The target is the iron donor protein CyaY from Tubulinosematidae.

Target sequence: MEKCNFNDSIKETLIKLYEKLFKSPFTSDIDLNNNVLTWKVANIGDYVFNKQSPTKQLWISSPISGPIKFDFVDCKFYNKKSDLFFKKYIRNELSSIKLRHNEK

Starting nanobody (both chains numbered sequentially): QVQLQESGGGLVQAGGSLRLSCAASGRTDILLATGWFRQAPGKEREFVAAITRSGVLTKYVDSVKGRFTISRDNSKNTVYLEMNSLKPEDTAVYYCGADTRLSLSSFRPETVDYWGQGTQVTVSS

Computed backbone of the complex, before any changes:
């Protein structure tokens, strides 16, 4: 009946994101505490990934692309305005970071 | 609350092996990292090894790399420390510590949320 729920899905999403970003060569520091993931990217700035329980959303502050919010839809995190799933968003951000790193 | 119970300590000759276990009970869903620390007489408690809840990331103090292996069995809520090629300087009380956050680069005694009671490991020459 319950295939997924927001609380479990966001927790696992943030844990998996931590593990992926911890290995990234661009990471200067990363911390996951109380459903807030803080990712410091060398020479670019800080990301914050924050669980928003009242709205069942994932809120992100990006030093590159600014704020964005993802709704929990059908076991995934999706932003309708930009037609982006969270995994694609992360892929886009990592590509942008790589480009900026190479241009410096 | 969370309870941590260590087991597997004992007396062993240099070159020998021991396997420590840390069983977690209670609200184990809040734990994101678990690890081992050790304290020799007259010394400060020091980090030995840590593992994330998923088991994907591990970290070791340099002096045990290649000799100790941390692992976990999530079906039993248990974290293991396999200790091989033991040396007299490994003699200490080993403590299981668990944390409600992921911050492996700063996983230290001062930041641990829950501790076990400790298990003695004695390595004779």
């Amino acid at each position: 009946m319950e295939k997924c729920n927001f609380n479990d899905s966001i927790k696992e999403t943030l844990i998996k994101l931590y593990e992926k970003l911890f290995k990234s060569p661009f990471t200067s520091d990363i911390d996951l505490n109380n459903n807030v993931l803080t990712w410091k990217v060398a020479n670019i700035g800080d990301y914050v990934f924050n669980k928003q329980s009242p709205t069942k959303q994932l809120w992100i502050s990006s030093p590159i692309s600014g704020p964005i919010k993802f709704d929990f839809v059908d076991c995934k995190f999706y932003n309708k305005k930009s037609d982006l799933f969270f995994k694609k968003y992360i892929r886009n951000e990592l590509s942008s970071i790589k480009l900026r790193h190479n241009e410096k | 609350q969370v309870q941590l119970q260590e087991s597997g300590g004992g007396l062993v000759q240099a070159g020998g092996s021991l396997r420590l276990s840390c069983a977690a009970s209670g609200r184990t869903d809040i734990l994101l990292a678990t690890g081992w620390f050790r304290q020799a007489p007259g010394k400060e408690r020091e980090f030995v090894a840590a593992i994330t809840r998923s088991g994907v990331l591990t970290k070791y103090v340099d002096s045990v790399k290649g000799r100790f292996t941390i692992s976990r069995d999530n079906s039993k809520n248990t974290v293991y420390l396999e200790m091989n090629s033991l040396k007299p300087e490994d003699t200490a009380v080993y403590y299981c510590g668990a944390d409600t956050r992921l911050s492996l680069s700063s996983f230290r005694p001062e930041t641990v949320d829950y501790w076990g009671q400790g298990t003695q490991v004695t390595v004779s020459s």

All structures and outcomes here come from computation, not measurement.

## Mutant 1: V56A and S105R

In the binder, Val56 (CDR2) lay against target Glu19, and Ser105 (CDR3) only grazed target Asp29. Relative to the starting design, the pair was predicted to strengthen the association, and both substitutions were kept. Ala56 still touched Glu19, while Arg105 rested on target Phe22 and hydrogen-bonded to the backbone of Phe22, Thr27 and Ser28. The added contact may have helped, but neither substitution could be credited alone.

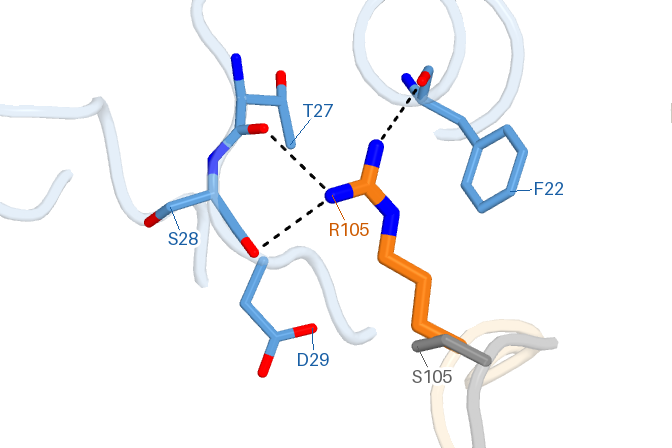
S105R near target Phe22, Thr27, Ser28 and Asp29, with the old side chain gray, the new one orange and target residues blue. Here and below, any dashes link polar atoms that lie close in one sampled model; the discussion ignores those that don't recur across predictions.

## Mutant 2: D29E and L104Y

The backbones of binder Asp29 (CDR1) and Leu104 (CDR3) hydrogen-bonded to target Lys11 and Tyr18, respectively, and Leu104 also leaned on Phe22. The modelled mutant gripped less firmly than the best design so far and was dropped. Glu29 kept its bond. Tyr104 still touched Phe22 and spread along target Thr27 to Ile30, but traded the Tyr18 bond for bonds to the Thr27 and Ile30 backbone. The larger ring may have displaced the loop, though D29E could have contributed to the loss.

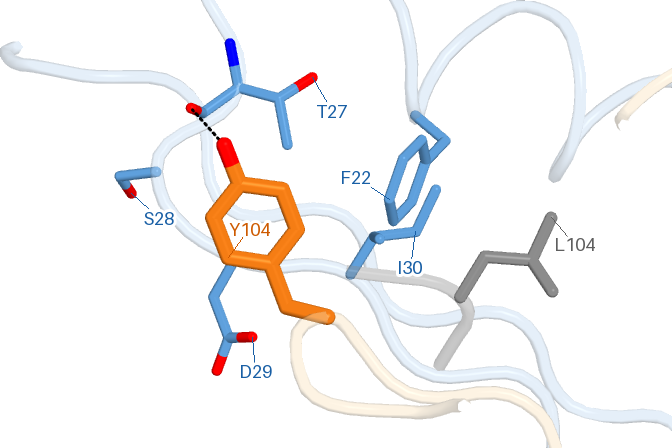
L104Y near target Phe22 and Thr27 to Ile30, with the old binder laid onto the new pose.

## Mutant 3: L102F

Binder Leu102 (CDR3) nestled against target Ile15, Tyr18 and Leu32, and shared a backbone hydrogen bond with that leucine. For L102F, expected binding was far weaker than for the best design so far, so leucine stayed. Phe102 kept the bond but packed only against Tyr18. A flat ring probably fitted this hydrophobic patch less well than a branched side chain.

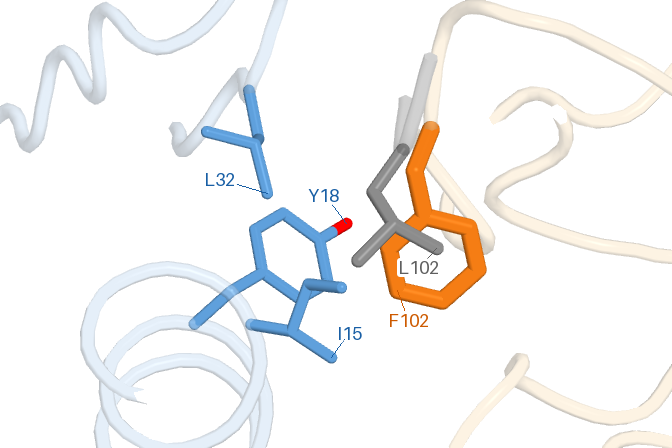
L102F beside target Ile15, Tyr18 and Leu32.

## Mutant 4: R105N

Binder Arg105 touched target Phe22 and made three hydrogen bonds to the target's backbone. In silico, R105N left affinity about the same, and arginine was retained. Asn105 lost those bonds but still lay on Phe22, suggesting that they added little.

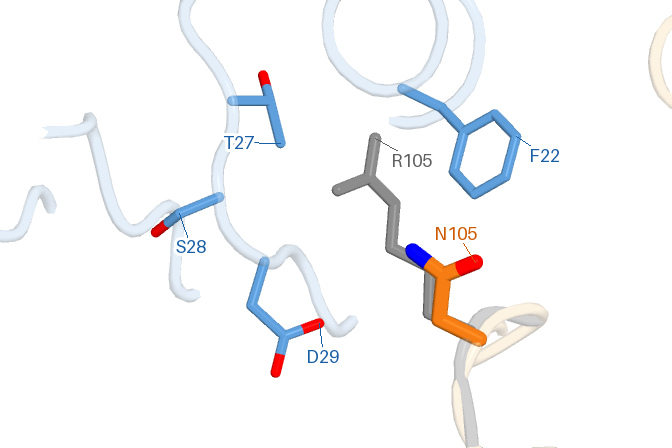
R105N near target Phe22, Thr27, Ser28 and Asp29.

## Mutant 5: L102D

This substitution replaced the binder leucine lying between target Ile15, Tyr18 and Leu32. Following L102D, the target was predicted to be bound far worse than by the best design so far, and the mutant was discarded. No reliable pose emerged, so new contacts could not be assigned. Burying a carboxylate among hydrophobic side chains would probably be costly.

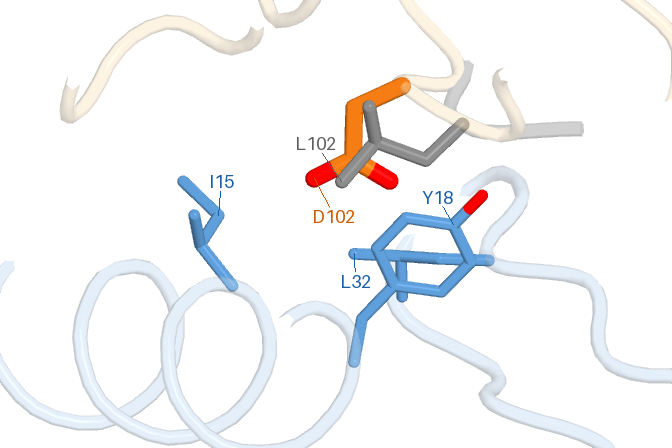
L102D with target Ile15, Tyr18 and Leu32.

## Mutant 6: S54A

Binder Ser54 (CDR2) hydrogen-bonded to Glu19 on the target's helix. S54A was expected to weaken binding and was not kept. Ala54 hardly reached Glu19. Binder Thr52 picked up a bond to that glutamate, but this apparently did not make up for the missing hydroxyl.

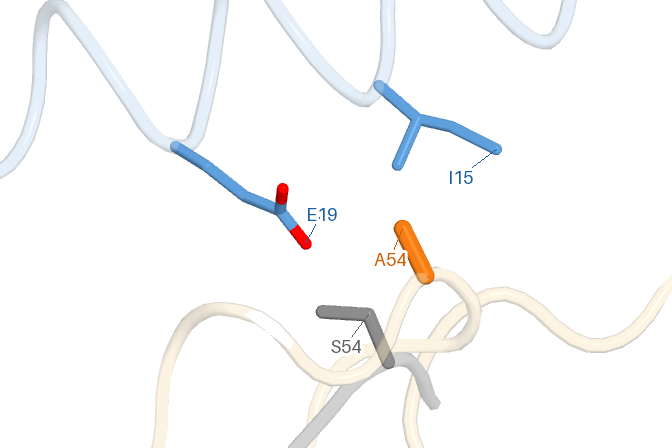
S54A near target Ile15 and Glu19.

## Mutant 7: L104G

Binder Leu104 covered target Phe22 and bonded through its backbone to Tyr18. Relative to the best design so far, L104G greatly weakened the computed association, and it was rejected. Gly104 lost both contacts and paired with the backbone of target Ile30, while binder Leu57 and Leu102 each lost some packing. The leucine side chain probably helped seat the loop against the helix.

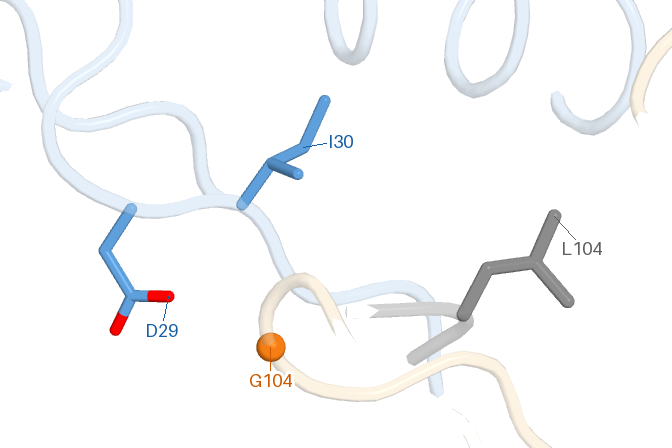
L104G near target Asp29 and Ile30, with the old binder laid onto the new pose.

## Mutant 8: L32I and R53M

Binder Leu32 (CDR1) touched target Ile15. Binder Arg53 (CDR2) formed a salt bridge with target Glu12 but sat near the like charge of Lys11. The modelled mutant gripped about as firmly as the best design so far, and neither substitution was kept. Ile32 touched target Ile15 and Leu32, and Met53 also lay on Ile15, while binder Leu102 lost that contact. Gains in packing and relief from repulsion may have been offset by the lost contacts, including the salt bridge.

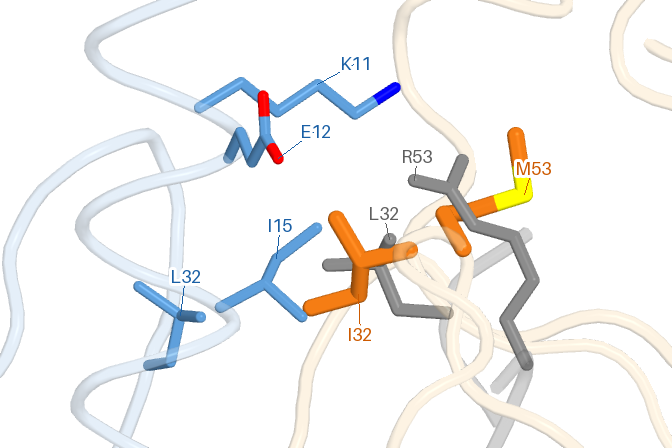
L32I and R53M near target Lys11, Glu12, Ile15 and Leu32.

## Mutant 9: R53P

Here binder Arg53, between target Lys11 and Glu12, was replaced alone. For R53P, expected binding was stronger, making it the best design so far. Pro53 packed on target Ile15, which binder Leu102 no longer touched. Binder Thr52 engaged Glu19, and the two chains' Leu32 residues met. Similar changes had brought no gain in the mutant carrying Met53, so proline's stiffening of CDR2 may have made the difference.

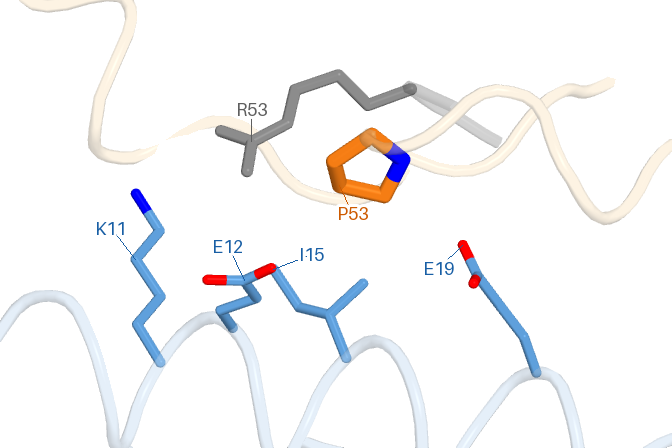
R53P near target Lys11, Glu12, Ile15 and Glu19.

## Mutant 10: S54T

Binder Ser54 still hydrogen-bonded to target Glu19. In silico, S54T made little difference to affinity, so serine stayed. Thr54 preserved the bond and added packing against Glu19. Together with the alanine result, this suggested that the hydroxyl mattered more than extra bulk.

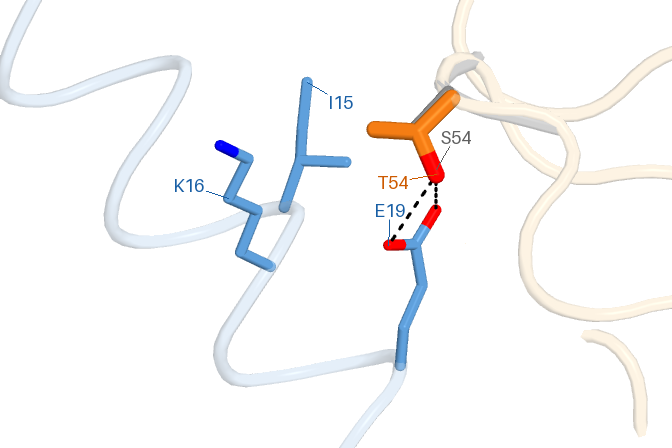
S54T near target Ile15, Lys16 and Glu19.

## Mutant 11: D99A

Binder Asp99 (CDR3) had no consistent contact with the target. Following D99A, the target was predicted to be bound better, and this became the best design so far. Ala99 made no steady contact either, but binder Arg101 gained packing on target Asp31, and Arg105 bonded to the Phe22 backbone. The effect was presumably indirect, perhaps through loop shape or through removing a negative charge from a loop facing an acidic strand.

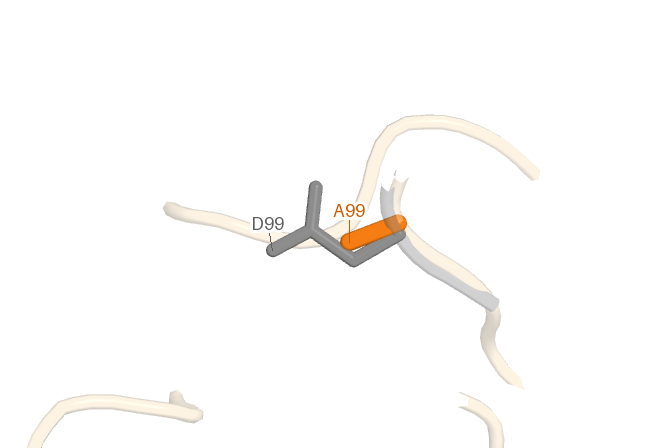
D99A, with no target residue close enough to be drawn.

## Mutant 12: S54Y and L57Y

In CDR2, binder Ser54 bonded to target Glu19, and Leu57 lay across Tyr18, Glu19, Phe22 and Lys23. The pair was expected to weaken binding sharply and was dropped. The pose shifted: Tyr54 lay on Glu12 and Ile15 without the Glu19 bond, Tyr57 touched only Glu19, and binder Arg105 left Phe22. The rings were probably too bulky for this helix face, though their separate effects were unknown.

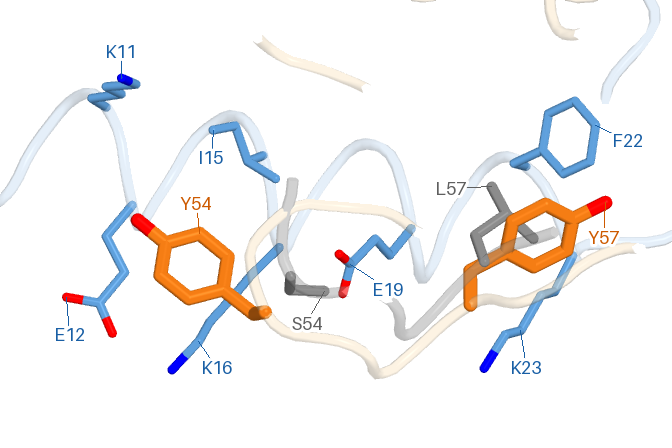
S54Y and L57Y near target Glu12, Ile15, Glu19, Phe22 and Lys23.

## Mutant 13: L104Q

Binder Leu104 still contacted target Tyr18 and Phe22. Relative to the best design so far, L104Q greatly weakened the predicted association, so leucine remained. Gln104 left both residues for target Asp29 and Ile30, and binder Arg105 also lost Phe22. Like tyrosine and glycine, glutamine paired with the Ile30 backbone, suggesting that leucine's shape and hydrophobicity held the loop toward the helix.

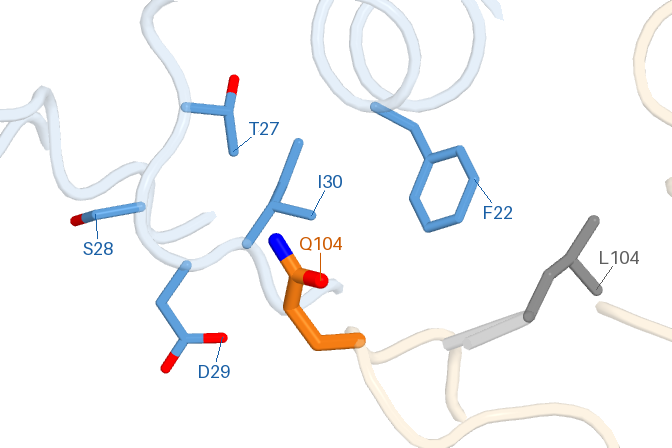
L104Q near target Phe22 and Thr27 to Ile30, with the old binder laid onto the new pose.

## Mutant 14: A56G

Binder Ala56 only brushed target Glu19 and Lys23. The modelled A56G mutant gripped about as firmly as the best design so far, and alanine stayed. Gly56 made the same faint contacts, so the methyl group probably contributed little. Binder Arg105 lost its bond to the Phe22 backbone without evident cost.

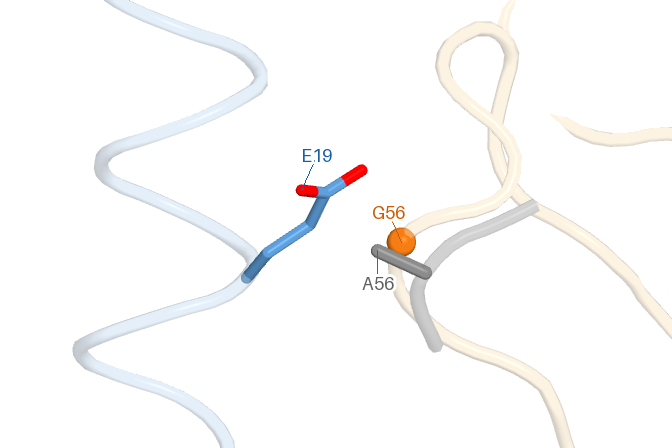
A56G near target Glu19.

## Mutant 15: L102F

This substitution was repeated with R53P and D99A in place, where binder Leu102 touched target Tyr18 and Leu32 and paired with the latter's backbone. Expected binding was far weaker than for the best design so far, and leucine was retained. Phe102 packed on and bonded to Tyr18 but lost both contacts with target Leu32. Packing on that leucine vanished in both phenylalanine mutants, pointing to a poor fit for the ring.

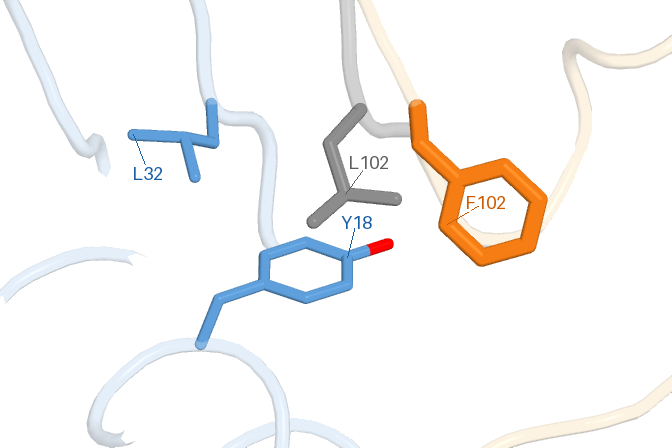
L102F beside target Tyr18 and Leu32.

## Mutant 16: T100L

Binder Thr100 (CDR3) skimmed target Asn33. In silico, T100L left affinity essentially unchanged, and it was not adopted. Leu100 scarcely reached Asn33 either, so the added hydrophobic surface probably had nothing to pack against.

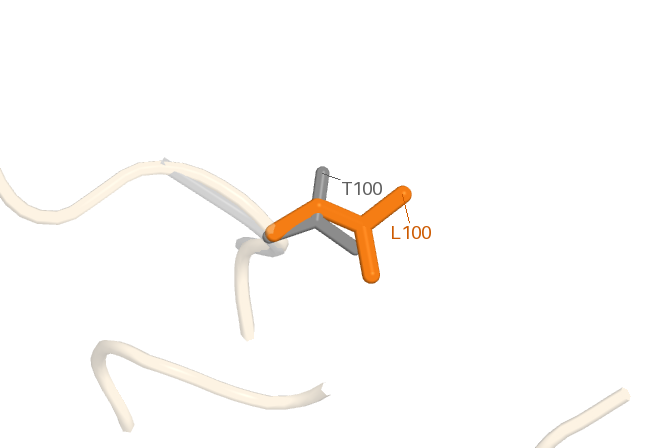
T100L, with no target residue close enough to be drawn.

## The final design and what the target wants

The best design overall was mutant 11, carrying R53P, V56A, D99A and S105R. It had a confidently modelled interface and was predicted to bind far better than the starting nanobody.

Final sequence: QVQLQESGGGLVQAGGSLRLSCAASGRTDILLATGWFRQAPGKEREFVAAITPSGALTKYVDSVKGRFTISRDNSKNTVYLEMNSLKPEDTAVYYCGAATRLSLRSFRPETVDYWGQGTQVTVSS

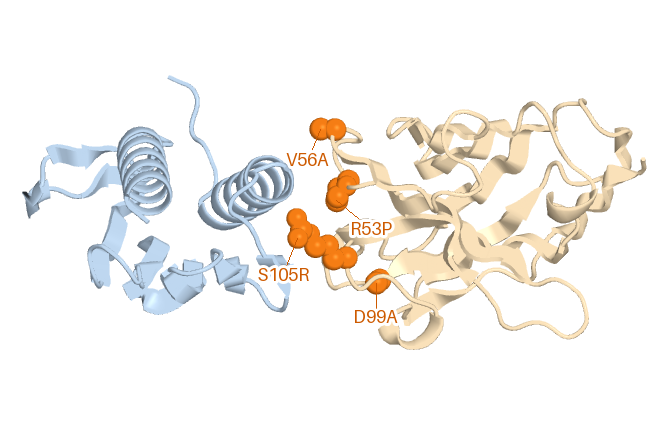
The final complex, with the target pale blue, the binder pale orange and side chains that differ from the start as orange spheres.

The predictions favored branched hydrophobic side chains against the target's helix and neighboring strand: binder Leu102 on Tyr18 and Leu32, with a backbone bond to the strand, and binder Leu104 on Phe22. Binder Leu57 also covered the helix, though it was never varied alone. At binder position 54, they favored a small hydroxyl side chain, serine or threonine, for target Glu19.

Proline was preferred to arginine at binder position 53, beside target Ile15, and alanine to aspartate at 99. Binder positions 56, 100 and 105 tolerated the alternatives tried, with both arginine and asparagine at 105 resting on Phe22.

The predictions argued against phenylalanine or aspartate at binder position 102, glycine or glutamine at 104, and losing the hydroxyl bond at 54. Tyrosines at 54, 57 and 104 also looked best avoided, although each was tried only alongside another substitution.